# A minibinder against a PBP-family phospholipid-binding protein

The target was a PBP-family phospholipid-binding protein from the Terrabacteria group, possibly a single domain of it. Its site consisted mostly of loops, combining acidic side chains, exposed glycine backbone, prolines and phenylalanines. All structures and effects on binding here were estimates from structure prediction, and none was measured.

Target: MSCSHPNNTKIQSSDRQQSRQEIKSMKLESTAFNGNALIPSKYTCDGEDIPPPLAWNEVPKNTQSIALIVDDPDAPGGTFVHWVVYDLPATVSQLPEQITSPDLKGVQGQNDFGKLGYGGPCPPSGTHRYFFKLYALDKKLGLRTGATKTQVLTAMKGHVLAKAELIGQYKH

Starting binder, 84 residues: MDVEIDPSLSPPAAGDGGRPTLTVSVRAPRRRIRRLYQYLGNDRRAVVLSQSERRGEDGRPIADVTFRSTDPARLLAAVAEAFQ

Each step mutated the working design, the best so far, and was compared with it.

## The first helix and its neighbours

Step 1 changed binder Gln38 to His and Glu53 to Gln. Gln38, in the first helix, had rested on target Phe80 and Pro124 and hydrogen-bonded to the Gly77 and Cys122 backbones; Glu53, in the third strand, had paired with target Lys115. The variant ranked far lower. No reliable pose emerged, and either mutation could have been responsible.

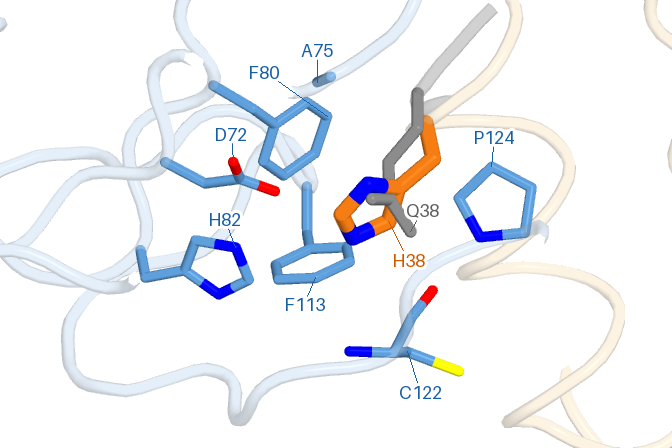
Gln38 to His near target Phe80, Cys122 and Pro124, with the old side chain gray, the new orange and target residues blue. Here and below, any dashes link polar atoms that lie close in one sampled model; only those that persist from model to model count as bonds in the text.

Step 2 changed Gln38 to Asp alone, at the same backbone-binding position. This was predicted to be strongly deleterious. The binder could not be placed confidently; shorter aspartate, lacking a side-chain donor, probably could not replace glutamine's bond to target Cys122.

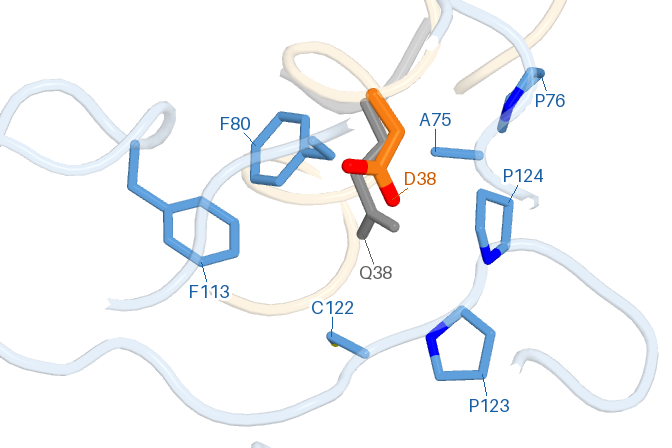
Gln38 to Asp, overlaid on the earlier pose, near target Phe80 and Cys122.

Step 3 combined Arg31 to Lys, Arg34 to Met and Gly41 to Gln. Arg31 had engaged target Asp46 and His172; Arg34 had paired with Asp49 and lain against Cys45, Phe113 and Cys122. Gly41, in the following loop, had only grazed target Gly77. The modelled interface improved greatly, and this became the working design.

Lys31 kept the Asp46 salt bridge and touched Cys45, while Met34 retained the nonpolar contacts without the charge. Gln41 reached target Gly77 and Phe80 and hydrogen-bonded to Asp112 and the Thr79 backbone. Binder Asn42 and Gln51 gained backbone bonds to target Gly77 and Gly114, respectively. Broader coverage plausibly helped, though no mutation was isolated.

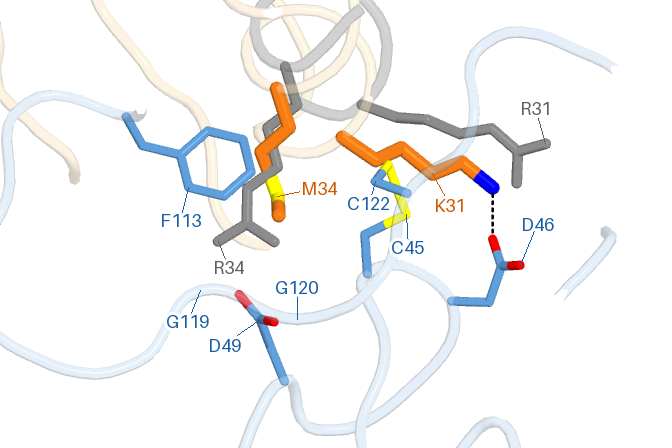
Arg34 to Met and Arg31 to Lys near target Cys45, Asp46, Asp49 and Phe113.

Step 4 changed Arg35 to Leu, Gln38 to Ala and Gln41 to Met. Arg35 had leaned on target Pro124, while the glutamines had bonded to Cys122, Thr79 and Asp112. Together these were expected to hurt badly. The model found no dependable pose, perhaps because both polar anchors were gone.

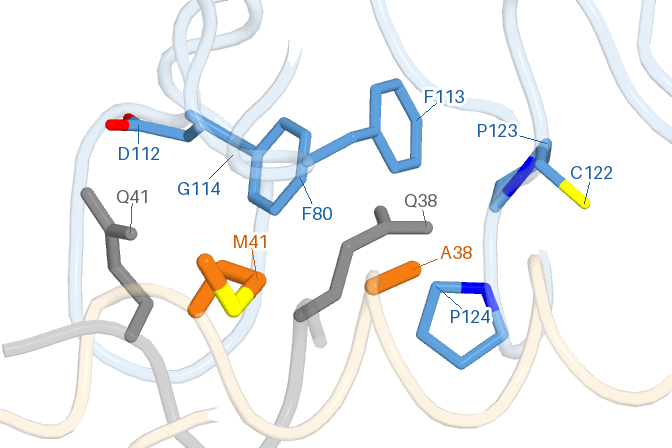
Gln38 to Ala and Gln41 to Met near target Phe80, Asp112 and Cys122.

## The third strand and the helix face

Step 5 changed Gln51 to Ser in the third strand, where glutamine had touched target Lys115 and bonded to the Gly114 backbone. The design ranked much lower. Its pose was uncertain, but serine was probably too short to span that gap.

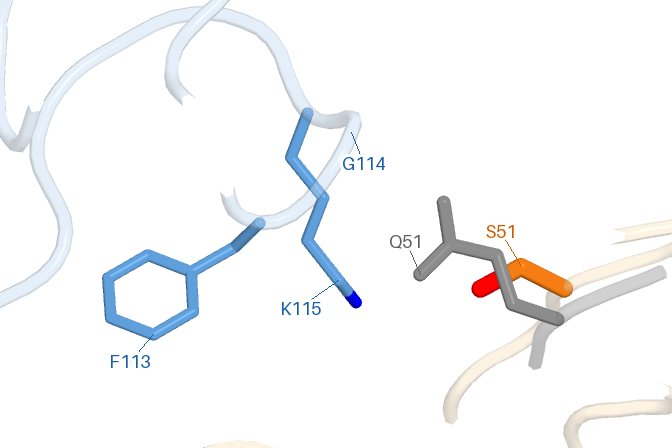
Gln51 to Ser beside target Phe113, Gly114 and Lys115.

Step 6 introduced Lys31 to Phe, Met34 to Ile and Glu53 to Asn. Lys31 and Glu53 had paired with target Asp46 and Lys115, and Met34 had covered Cys45, Phe113 and Cys122. The set was predicted to impair binding severely. No trustworthy complex formed; lost charge pairs or isoleucine's branched shape might explain this.

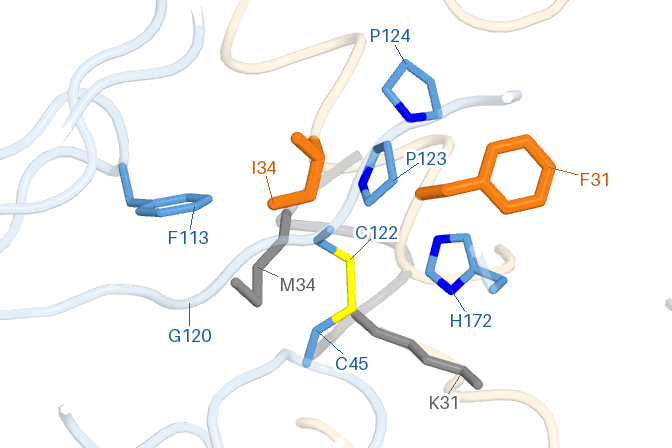
Met34 to Ile and Lys31 to Phe near target Cys45, Phe113 and Cys122.

Step 7 changed Gln38 to Ser. In the working design, glutamine had contacted target Pro76, Phe80 and Pro124 while bonding to Cys122. The modelled interface deteriorated sharply. With no settled pose, the likely lesson was that polarity could not substitute for reach.

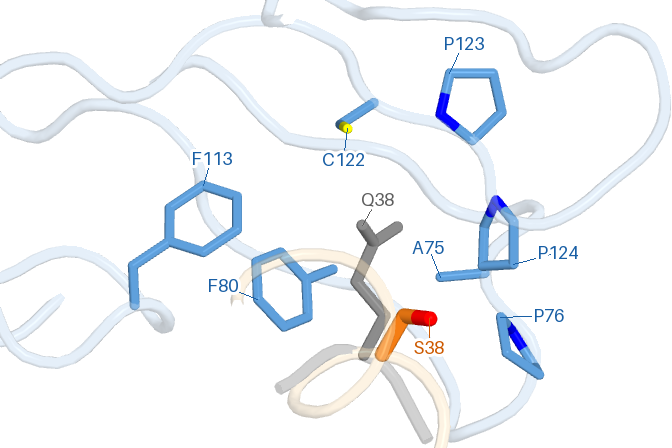
Gln38 to Ser, overlaid on the earlier pose, near target Pro76, Phe80 and Cys122.

Step 8 paired Tyr39 to Arg with Gln41 to Lys. Tyr39 had lain against target Pro76 and Pro124, and Gln41 had bonded to Thr79 and Asp112. The pair ranked far lower and gave no reliable pose. Flexible cations may have replaced the ring and amide poorly, despite the nearby acid.

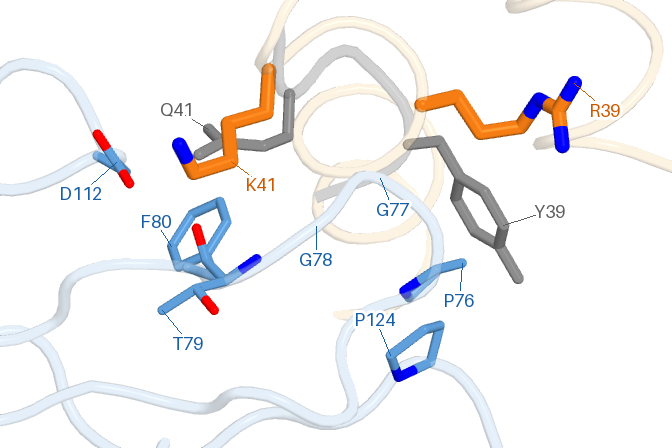
Gln41 to Lys and Tyr39 to Arg near target Pro76, Thr79, Asp112 and Pro124.

## Around the target's phenylalanines

Step 9 changed Gln38 to Tyr, again replacing the amide bonded to target Cys122. This was predicted to be deleterious. Tyrosine touched target Ala75, Phe80, Phe113 and the Cys122–Pro124 stretch and bonded to His82, but lost the backbone bond. Binder Tyr39 left Pro76, and Gln41 exchanged Asp112 for the Gly78 backbone. The ring apparently gained contacts at its neighbours' expense.

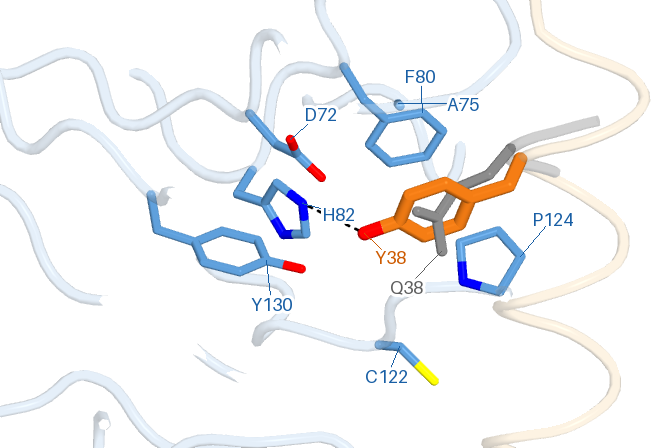
Gln38 to Tyr among target Ala75, Phe80, His82 and Cys122.

Step 10 combined Met34 to Phe and Tyr37 to Gly. Both helix residues had touched target Phe113, and Tyr37 also Phe80. The combination was expected to hurt considerably. No confident placement resulted; glycine removed an aromatic contact and may have loosened the helix, while phenylalanine may have crowded it.

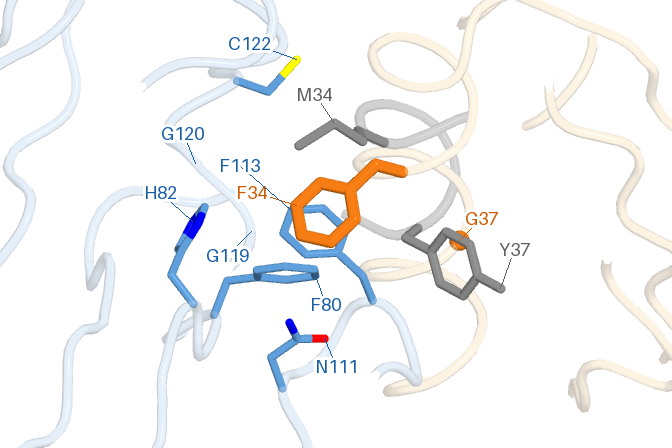
Met34 to Phe and Tyr37 to Gly, overlaid on the earlier pose, near target Phe80 and Phe113.

Step 11 changed Arg30 to Tyr and Tyr37 to Glu, replacing a salt bridge to target Asp49 and the ring against Phe80 and Phe113. The variant ranked much lower. Its pose was unresolved, but a carboxylate presumably suited the phenylalanines poorly, and tyrosine could not supply arginine's charge.

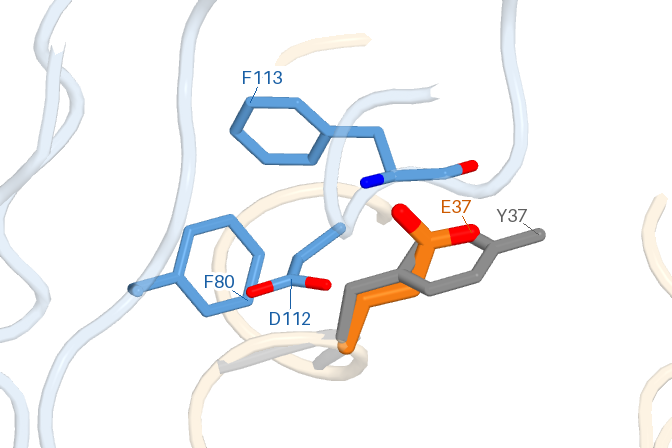
Tyr37 to Glu, overlaid on the earlier pose, near target Phe80, Asp112 and Phe113.

## The Pro124 side and the loop after the helix

Step 12 changed Arg35 to Met, where arginine had touched only target Pro124. The mutation was predicted to be beneficial and was carried forward. Methionine kept Pro124 and added Cys122 and His172, suggesting that a flexible, uncharged chain fitted this surface better.

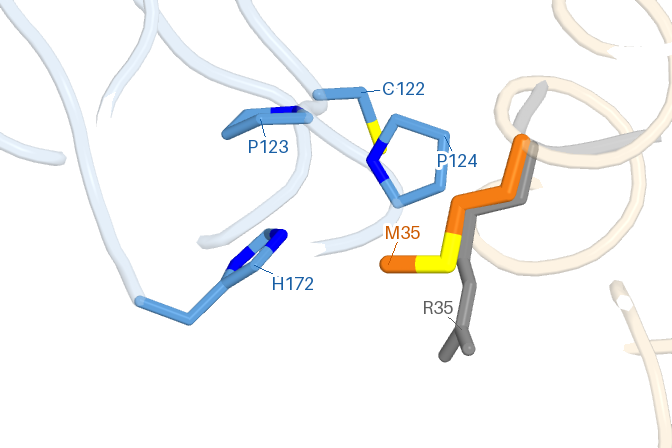
Arg35 to Met beside target Cys122, Pro124 and His172.

Step 13 combined Gln41 to His and Glu53 to Trp. Gln41 had bonded to target Thr79 and Asp112, and Glu53 had paired with Lys115. The modelled interface improved, and both mutations joined the working design.

His41 kept its packing and the Thr79 bond but lost the Asp112 bond. Trp53 lay against target Phe113 and Lys115. Binder Arg30 gained a bond to the target Gly47 backbone, and Lys31 reached Cys122 and His172. Added packing may have outweighed the lost polar interactions, though the two contributions could not be separated.

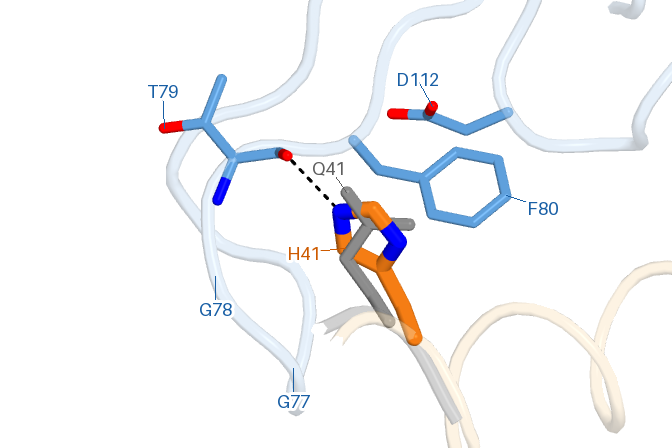
Gln41 to His beside target Gly77, Thr79, Phe80 and Asp112.

Step 14 changed Met35 to Lys and Asn42 to Lys. Met35 had covered target Cys122, Pro124 and His172, while Asn42 had bonded to the Gly77 backbone. Binding was predicted to be greatly impaired, with no dependable pose. Arginine had been tolerated at position 35, so charge there seemed an incomplete explanation; losing Asn42 may have mattered.

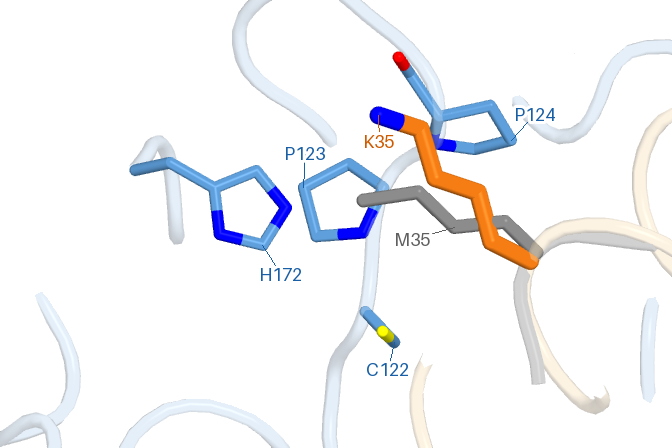
Met35 to Lys, overlaid on the earlier pose, near target Cys122, Pro124 and His172.

## The cysteine patch and the middle of the helix

Step 15 introduced Ala13 to Ser, Lys31 to Arg and Met34 to His. Ala13, in a loop, had made no lasting target contact. Lys31 had paired with target Asp46, and both it and Met34 had touched Cys45 and Cys122. The design ranked far lower.

Ser13 stayed uninvolved. Arg31 kept Asp46 and bonded to His172 but left Cys122, while His34 lost Cys45. Binder Gln51 lost its backbone bond and Trp53 its packing. Polar histidine may have fitted the patch poorly and shifted the binder.

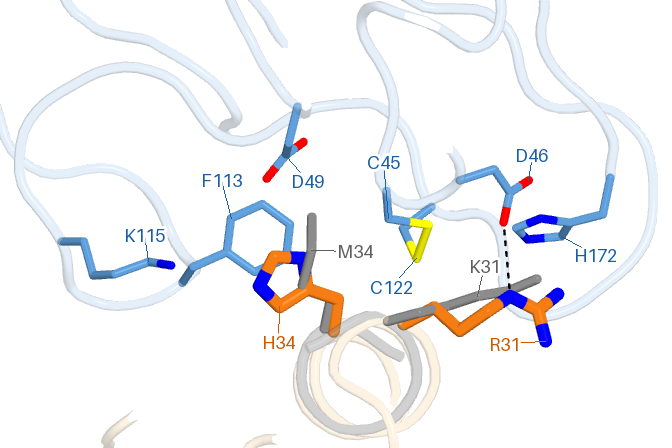
Met34 to His and Lys31 to Arg near target Cys45, Asp46 and Phe113.

Step 16 changed Lys31 to Arg, Gln38 to Thr and Trp53 to Glu, residues that had engaged target Asp46, Cys122 and Phe113, respectively. The modelled interface deteriorated markedly. Arg31 touched only His172, Thr38 kept just Pro76 and Phe80, and Glu53 found no stable partner. Binder Arg30 and Gln51 lost their backbone bonds, and Met35 left His172. Since Arg31 and Glu53 had both formed salt bridges earlier, short threonine was a plausible but unproven cause.

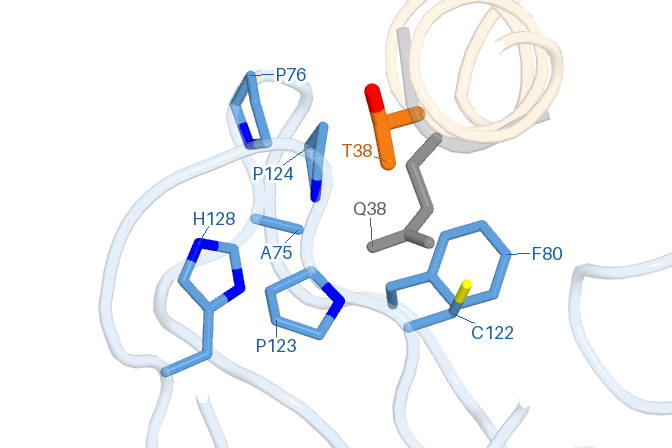
Gln38 to Thr near target Pro76, Phe80, Cys122 and Pro124.

Step 17 changed Gln38 to Trp, in the space bounded by target Pro76, Phe80, Cys122 and Pro124. This was expected to hurt greatly. No credible pose emerged; the indole was probably too bulky to reproduce glutamine's backbone bond.

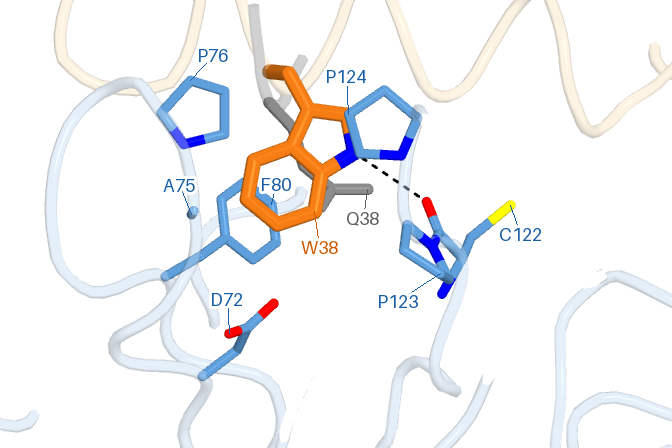
Gln38 to Trp among target Pro76, Phe80, Cys122 and Pro124.

## What this target wants from a binder

The best design came from step 13 and ranked far above the start, with a confidently predicted interface. It carried Lys31, Met34, Met35, His41 and Trp53.

Final binder: MDVEIDPSLSPPAAGDGGRPTLTVSVRAPRKRIMMLYQYLHNDRRAVVLSQSWRRGEDGRPIADVTFRSTDPARLLAAVAEAFQ

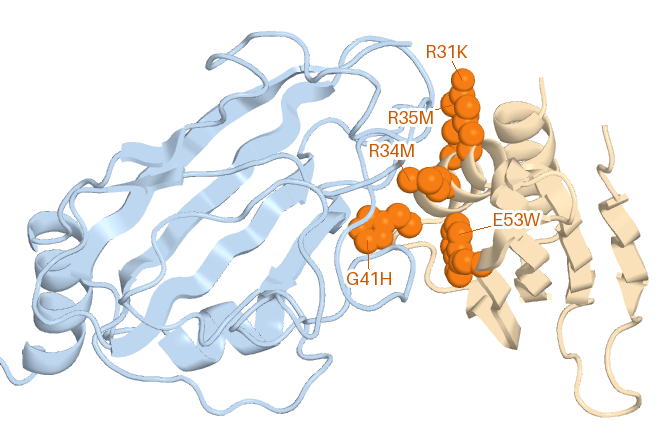
The final complex, with the target pale blue, the binder pale orange and side chains differing from the start as orange spheres.

The predictions favored a helix centred on binder Gln38, whose amide reached the target Cys122 backbone; smaller and aromatic replacements all ranked lower. Around it they favored flexible, nonpolar Met34 and Met35 over the target's cysteines and Pro124, with aromatic Tyr37 on Phe80 and Phe113 and Tyr39 on the prolines.

At the edges, they favored positive Arg30 and Lys31 facing target Asp49 and Asp46, and hydrogen bonds from binder His41, Asn42 and Gln51 to exposed target backbone. Trp53 offered a broad ring against target Phe113 and Lys115.

The predictions argued most directly against replacing Gln38 or shortening Gln51. Evidence against removing the tyrosines, losing the helix's salt bridges, or putting branched or ring side chains at position 34 was less certain, because those mutations always came with others.